Mutations in a minibinder directed at staphylococcal immunodominant antigen B

Target, immunodominant antigen B from Staphylococcus (possibly a single domain): MKKLTKAMVAASTIATLSLGTVAVNATDAHAETTPSATQAKFVLEGNAGDDASFLTSPQFIEGLNGGGMMFNGYYMTTHISTPDYHQHKVHDQVIQTVGEGKSARSVSFNVTDASVTVEQLKAAYGQDLGQLYHSGSTPDDGLYYYDKGQYPIQFNVEDGHVVNVLIGDPVTD

Starting binder: MDEIVKLALQIMKESGGKMDDEAIKKYVRKEFPNASEEEQKKYFLALKFLLYQYKEELEKILKELQ

In silico complex, binder last:
Amino acid sequence: MKKLTKAMVAASTIATLSLGTVAVNATDAHAETTPSATQAKFVLEGNAGDDASFLTSPQFIEGLNGGGMMFNGYYMTTHISTPDYHQHKVHDQVIQTVGEGKSARSVSFNVTDASVTVEQLKAAYGQDLGQLYHSGSTPDDGLYYYDKGQYPIQFNVEDGHVVNVLIGDPVTD
Amino acid sequence: MDEIVKLALQIMKESGGKMDDEAIKKYVRKEFPNASEEEQKKYFLALKFLLYQYKEELEKILKELQ
Repeated sequence: MKKLTKAMVAASTIATLSLGTVAVNATDAHAETTPSATQAKFVLEGNAGDDASFLTSPQFIEGLNGGGMMFNGYYMTTHISTPDYHQHKVHDQVIQTVGEGKSARSVSFNVTDASVTVEQLKAAYGQDLGQLYHSGSTPDDGLYYYDKGQYPIQFNVEDGHVVNVLIGDPVTD
Repeated sequence: MDEIVKLALQIMKESGGKMDDEAIKKYVRKEFPNASEEEQKKYFLALKFLLYQYKEELEKILKELQ
């Protein structure tokens, strides 16, 4: 399995993203939500897959581990209060929501910049990085996962580098 | 072709990929009955990834096999 379906991106704007996050618009000052939702450890605006080096950054991993994650104004959640969902293409990410809101049950994207190698994943995630299955001609190609944090993540590795990422638990229909 | 990819293609053929988690788990239990619970969890996660992220590629492969 080596090809990725590309959806057309209506606009592509990368605000800042080479080593992690910029906490810009995570401030929802209405006090209906917990302060932790407005203080996410990982905040991404713009594209993810054309400079994916953040995947091994401390901020991203802290986000996965429960520090909070926001992608283009959508907040990751594990609280699936309704079976209803919507799917949005936001920059280069596909985001599934819980119901009509800005809570994301999953975020996925293609990685086009070969900058994250399987060796870098292993170094950053350590022994907590598992391999779901092996594919391809090298022993390191295939699907990898990390589920020791609050948000599960899976990586598809082809030719020794990450090509596709899925965060969270999407509906598969 | 890998066994997991073959199973994903079978699921696409039989259901169009419209499956909840329990249905996918049933396919895993049927196809890998001797696998441990940990191995069956890994197969479930891999299948779910393929069906969600690679649905269009699986559809293309099925059309080419007809």

The site consists of target strands bearing L132, Y133, L143, Q154, N156, N164 and L166, together with an acidic loop from D169 to D173. The binder lays its third helix across this surface, with F49 on the strands and K48 beside the loop. The binder has 66 residues, so higher numbers always belong to the target, and lower ones to the binder unless stated otherwise.

None of these binders has been made or assayed, and all structures and binding effects are predictions. Each mutant is compared with its parent, the best design up to that point, and its mutations are carried forward only where noted.

L45->Q + A46->Y is expected to be a much weaker binder. Both original residues rest on L132. In the mutant the binder sits differently: Q45 only grazes the target, while Y46 hydrogen-bonds to N164 and covers L143, Q154 and L166, which F49 occupies in the parent. The new ring may compete for that patch, although the loss of the leucine could also matter.

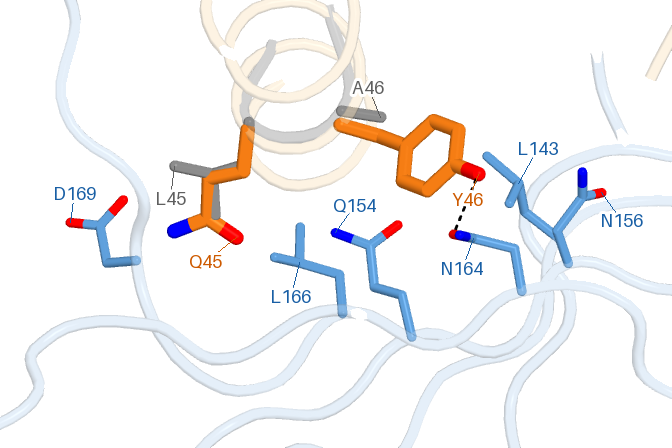
L45->Q + A46->Y near L143, Q154, N164 and L166, with old side chains in gray, new ones in orange and target residues in blue. Dashes in these pictures mark polar contacts in a single prediction; the discussion ignores those that don't recur across predictions.

F49->H + I61->M is also predicted to bind far more weakly. The parent's F49 lies against L143, Q154, N156 and L166, whereas I61 has no lasting contact. The mutant cannot be placed reliably on the target, so there are no new contacts to show which mutation is responsible.

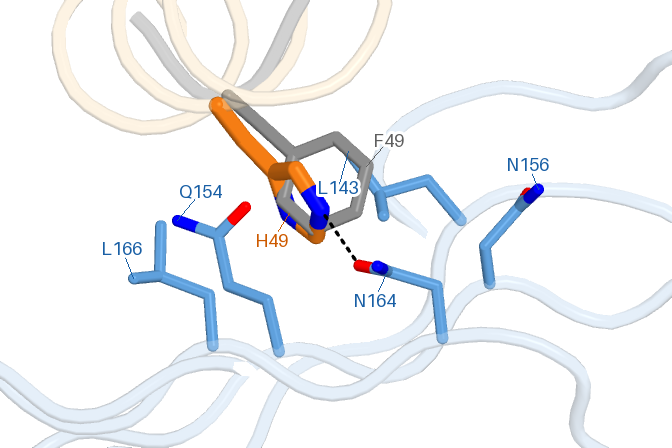
F49->H with L143, Q154, N156, N164 and L166.

For M19->A + L50->Y, the expectation is a much stronger binder. Loop residue 19 keeps its backbone hydrogen bond to T172, which needs no particular side chain. On the third helix, Y50 reaches L143, where L50 had no steady partner. The binder shifts, bringing D20 near the like charge of D173. Extra hydrophobic contact by the ring plausibly explains the gain, but neither mutation is examined alone. This mutant becomes the parent.

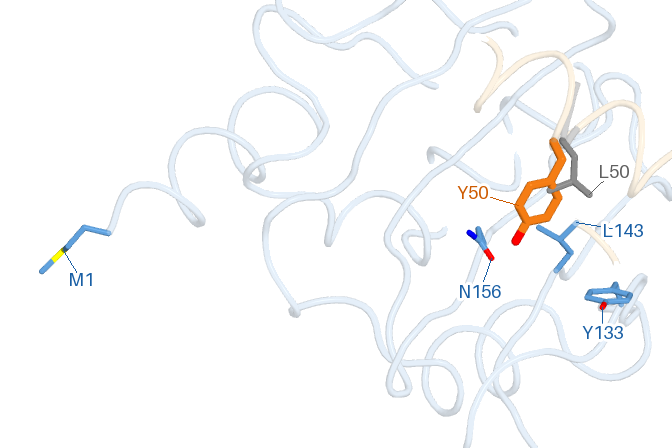
L50->Y with Y133, L143 and N156.

K48->G + F49->M gives a far weaker binder in the prediction. In the parent, K48 forms a salt bridge with D169, hydrogen-bonds to the P170 backbone and lies along P170 and T172. Glycine offers none of this and tends to destabilize helices, while methionine replaces the flat ring at 49 with a flexible chain. Either could be why no dependable binding position emerges.

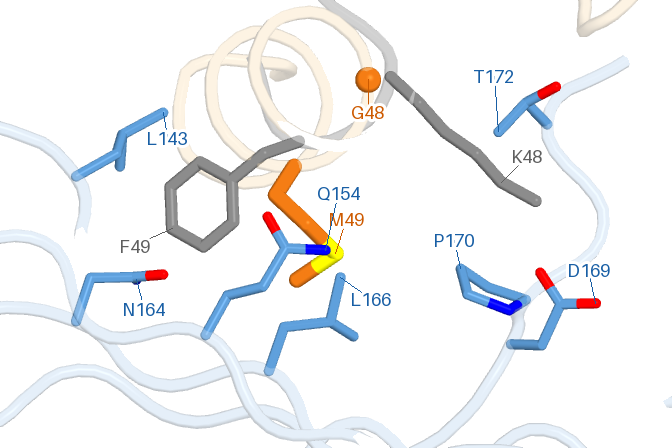
K48->G + F49->M on the parent's pose, with L143, L166, D169, P170 and T172.

A46->K + F49->W is likewise expected to bind much more weakly. The small A46 only brushes L132, Y133 and L143, next to the patch that F49 fills. Enlarging both residues may crowd the helix off the strands, although the mutant's placement is too uncertain to confirm this.

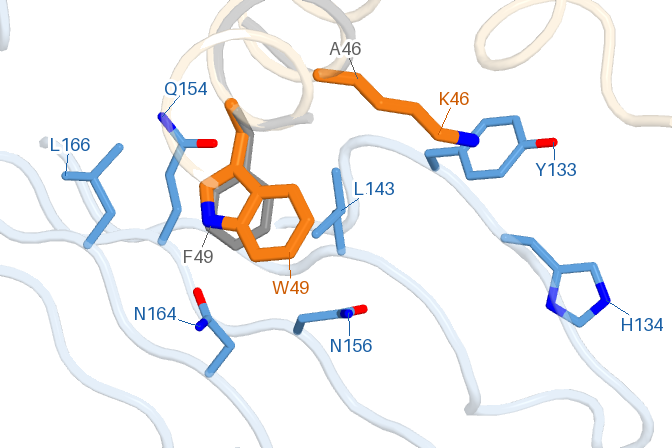
A46->K + F49->W on the parent's pose, with Y133, L143, Q154 and L166.

With L45->P + F49->Y, predicted binding falls steeply. P45 still touches L132, and Y49 stays on the F49 patch and hydrogen-bonds to N164. Elsewhere, the salt bridge from K41 to D147 disappears, as does the packing of K48 against P170. Proline may distort the helix, and the tyrosine hydroxyl may be costly to bury.

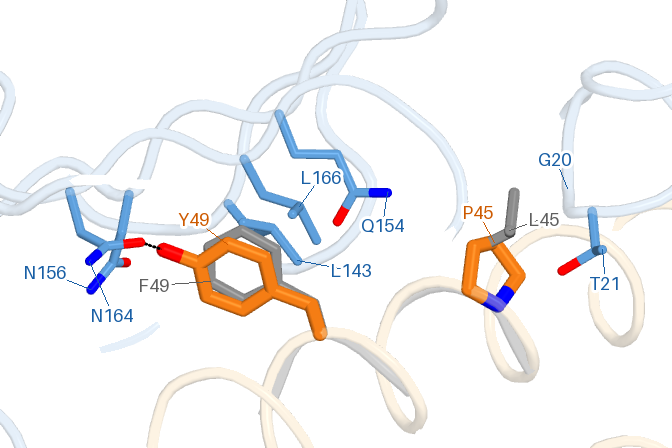
L45->P + F49->Y with L143, Q154, N164 and L166.

K41->N + L45->W is expected to bind about as well as the parent. N41 gives up the salt bridge to D147, while W45 keeps L132 and extends to D169. The binder shifts, and K55 gains a hydrogen bond to the D173 backbone. The gains and losses may cancel, and the parent is retained.

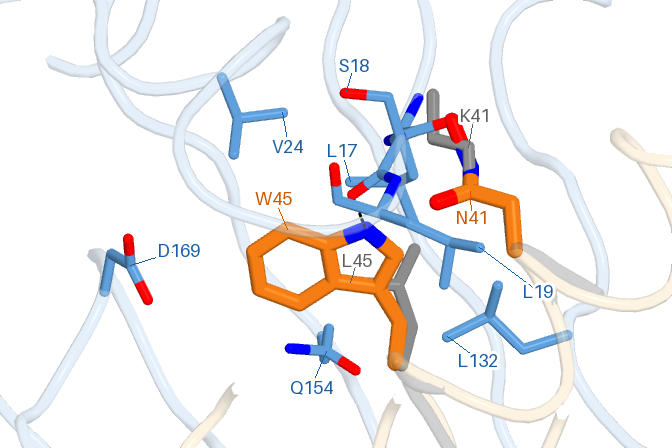
K41->N + L45->W with target residues S18, L19, L132 and D169.

D2->I + K18->H yields a weaker predicted binder. D2, near the binder's N terminus, hydrogen-bonds to Y133 in the parent. Isoleucine cannot do so, and in a shifted pose it meets target M8 instead. Loop residue 18 only skims D173 in either form, so the lost hydrogen bond is the more evident candidate cause.

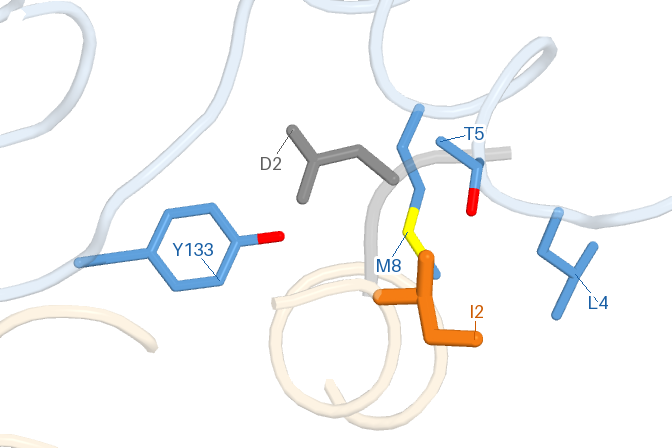
D2->I with target residues L4, M8 and Y133.

I4->A + F49->Q is expected to be a far weaker binder. I4, in the first helix, leans on Y133 and makes a backbone hydrogen bond to it, while F49 covers the patch around L143 and L166. The mutant has no trustworthy pose, perhaps because hydrophobic surface is removed in both places.

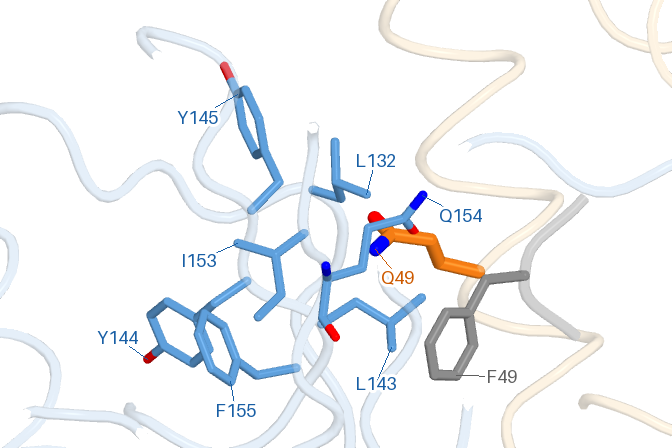
F49->Q on the parent's pose, with L132, L143, Y145 and Q154.

Much weaker binding is also predicted for D2->M + Y54->E. The hydrogen bonds from D2 to Y133 and from Y54 to N156 vanish, and neither replacement finds a steady partner. As the binder shifts, K48 leaves T172 and F49 leaves N156, suggesting that the lost bonds help to position the third helix.

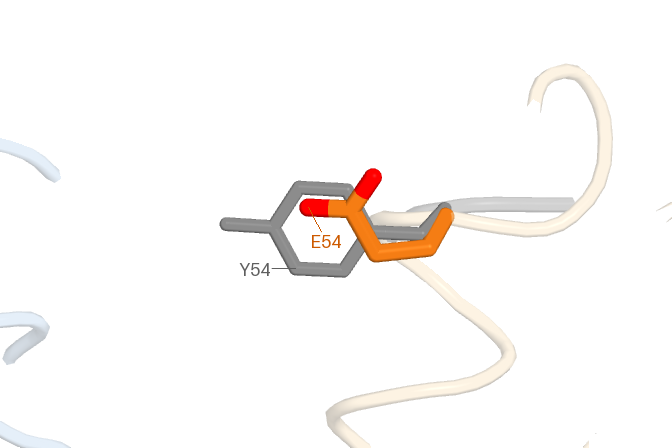
Y54->E, with no target residue close enough to be drawn.

E14->D + A19->S is expected to weaken binding. Residue 14, in the first helix, has no stable contact before or after, and S19 preserves the backbone hydrogen bond to T172. The contacts do not explain the result, though aspartate generally suits helices less well than glutamate.

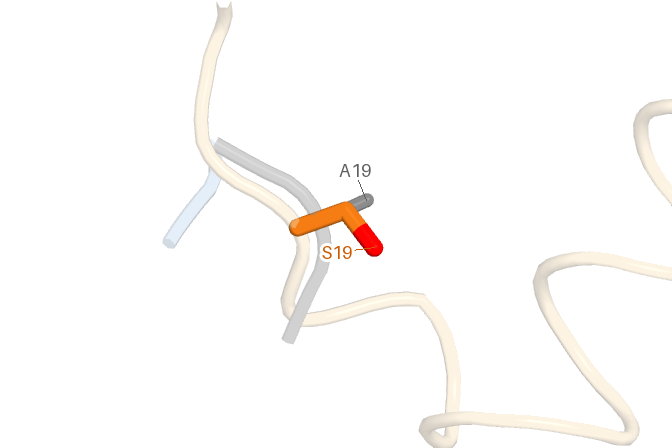
A19->S, with no target residue close enough to be drawn.

Y52->F + Q53->M is expected to be a stronger binder. F52 loses the tyrosine's hydrogen bond to Q87 but remains against Q96, L166 and P170. M53 rests on S108 and N164, replacing the glutamine's hydrogen bonds to those residues and to the V165 backbone. N164 also loses contact with F49 and gains a hydrogen bond from Y54. Buried polar groups must shed water, so nonpolar packing may be the better bargain here, although the two contributions cannot be separated. Both mutations pass into the new parent.

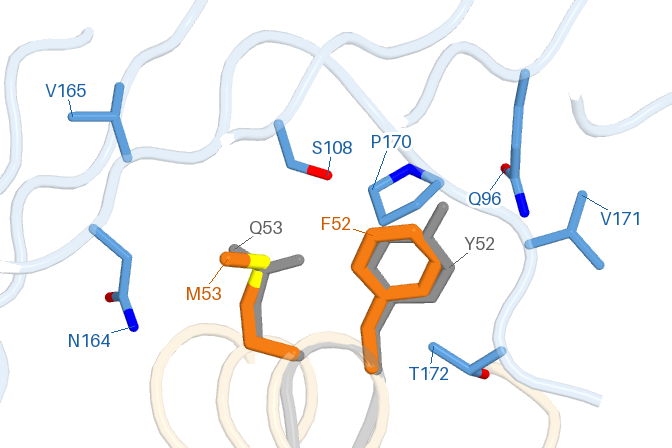
Y52->F + Q53->M with Q96, S108, N164 and P170.

For D2->H + Y54->V, a much weaker binder is predicted. Residue 2 now makes only glancing contact, as either aspartate or histidine. Valine cannot reproduce the hydrogen bonds of Y54 to N156 and N164, and the backbone hydrogen bonds of E3 and I4 to Y133 are lost too. The tyrosine appears important, but both mutants that remove it also alter D2.

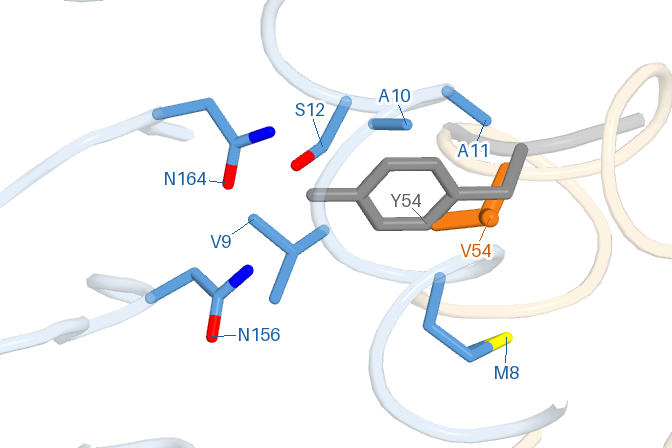
Y54->V with target residues M8, N156 and N164.

K48->V + F49->W is expected to bind far more weakly. V48 stays against P170 and T172 but has no amine for D169 or the P170 backbone. W49 spreads onto N164 and V165, while E3 and I4 lose their bonds to Y133. The wider footprint apparently fails to offset these losses, and the bulkier ring may itself disturb the fit.

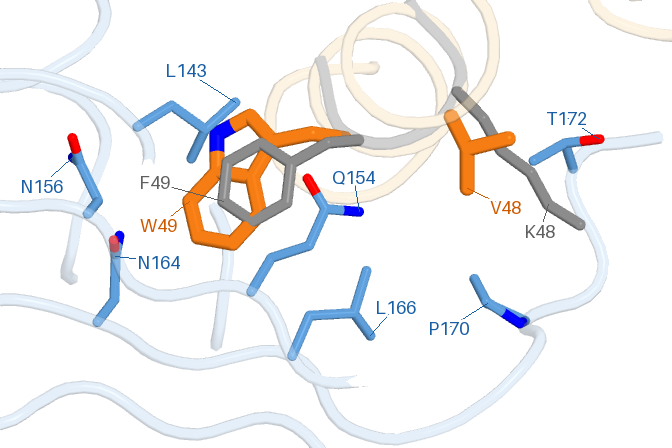
K48->V + F49->W with L143, N164, L166, P170 and T172.

L9->I + K55->R leaves predicted binding essentially unchanged. Residue 9 has no steady target contact in either form, and R55, like the lysine, only just reaches D173. Both are conservative changes outside the core of the interface, and neither is kept.

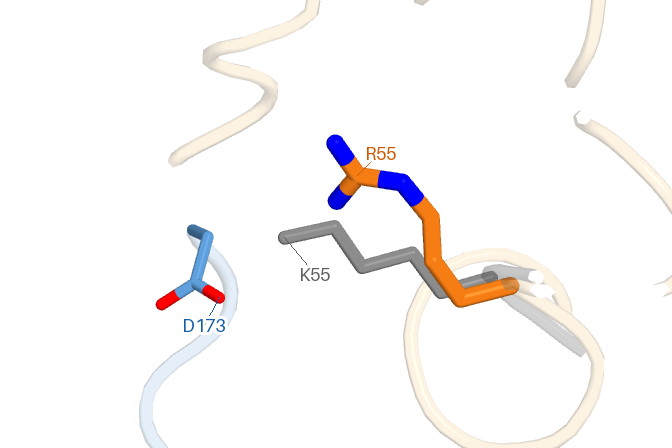
K55->R with D173.

A weaker binder is expected from K48->M + F52->V. M48 retains only T172, losing the salt bridge and the hydrogen bond. V52 still meets P170 but falls short of Q96 and L166, and the backbone bonds to Y133 are lost. New packing, including I24 on T172 and M53 on L166, does not seem to compensate.

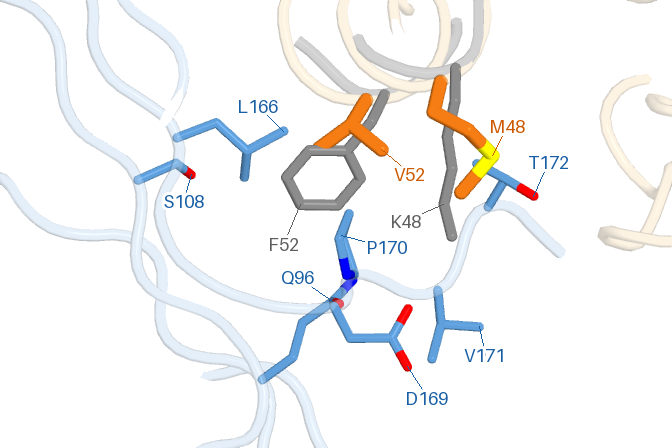
K48->M + F52->V with Q96, L166, D169, P170 and T172.

V5->N + F49->H is predicted to be roughly the parent's equal. Residue 5 has no steady contact either way. H49 keeps a flat ring on L143, Q154 and L166 and hydrogen-bonds to Q154 and N164. Y43 gains packing on Y133 and Y50 a hydrogen bond to S135, while E3 loses its bond to Y133. Histidine is thus tolerated here, so the large loss with F49->H + I61->M may depend on the earlier parent or on the accompanying mutations. The parent is retained.

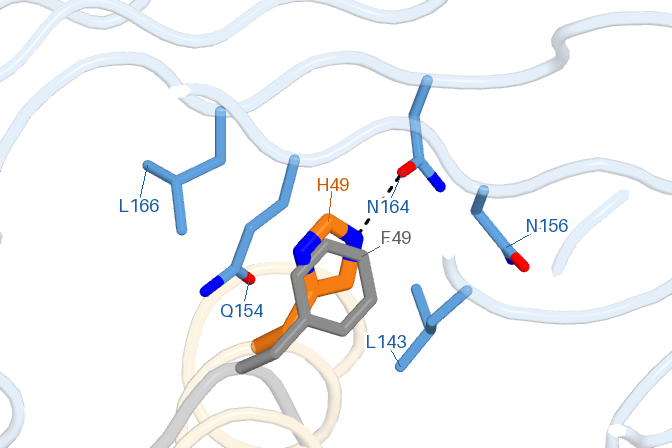
F49->H with L143, Q154, N156, N164 and L166.

D21->N + E57->Y is expected to be a weaker binder. N21, in the second helix, removes a like-charge pairing with D169. Y57 lies against target L4, A7, M8 and A11, where the glutamate had no steady partner. Both changes look favorable locally, but binder M1, V5 and Y50 also engage the target's N-terminal segment, and E3 and I4 lose their bonds to Y133. That exchange may be a poor one.

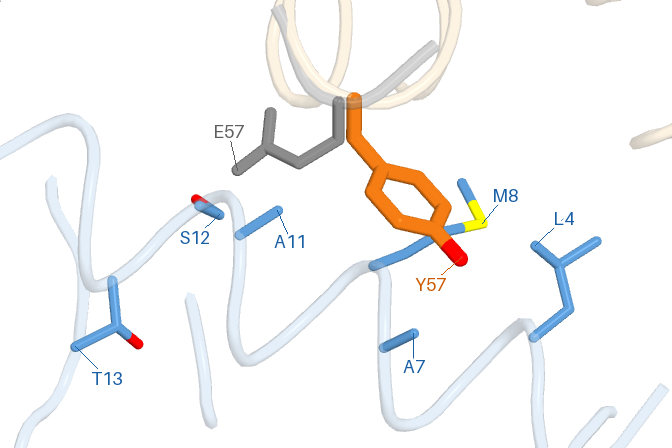
E57->Y with target residues L4, A7, M8 and A11.

With K48->L + I61->M, the prediction is again weaker binding. Residue 61 has no steady contact in either form. L48 preserves packing on P170 and T172 but loses the salt bridge to D169 and the hydrogen bond to P170, and the backbone bonds to Y133 also go. This suggests that the lysine's charged tip matters in addition to its hydrocarbon stem.

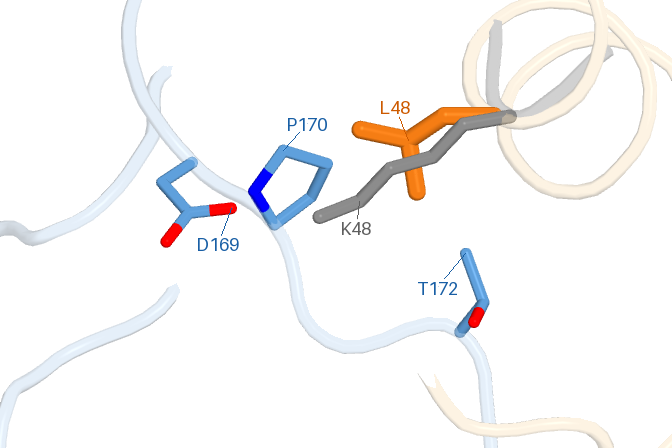
K48->L with D169, P170 and T172.

The best design overall carries M19->A + L50->Y + Y52->F + Q53->M and is expected to be a much stronger binder than the starting design, with a confidently predicted interface.

Final binder: MDEIVKLALQIMKESGGKADDEAIKKYVRKEFPNASEEEQKKYFLALKFYLFMYKEELEKILKELQ

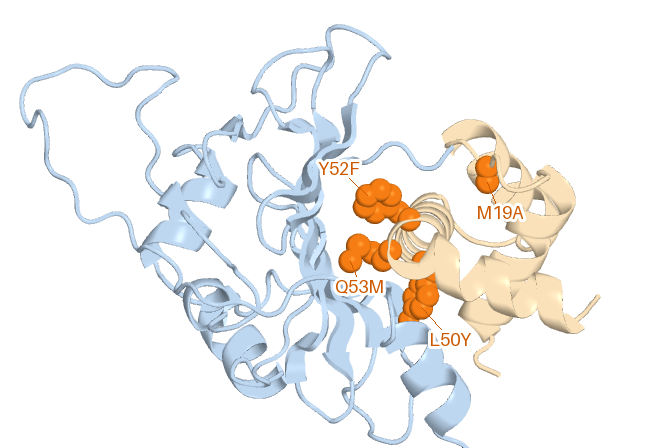
The final complex, with the target in pale blue, the binder in pale orange and the side chains that differ from the start as orange spheres.

Against this target, the predictions favor an interface carried by the third helix, with lysine at 48 to engage D169 and the P170 backbone, and a compact, flat ring at 49 over L143, Q154 and L166. Phenylalanine is the dependable choice at 49, with histidine tolerated in one setting. The favored designs add tyrosine at 50 against L143, introduced together with alanine at 19, and the nonpolar pair F52 and M53 over Q96, P170, S108 and N164. They keep tyrosine at 54 for hydrogen bonds to N156 and N164, a hydrophobic residue at 45 on L132, a small residue at 46, and backbone hydrogen bonds from 3 and 4 to Y133 and from 19 to T172.

The predictions disfavor uncharged residues at 48, tryptophan or flexible chains at 49, bulk at 46, proline within the third helix, and loss of the rings at 52 or 54. Added contact with the target's N-terminal segment brings no predicted benefit. Because every mutant carries two mutations, each of these single-position preferences remains an inference.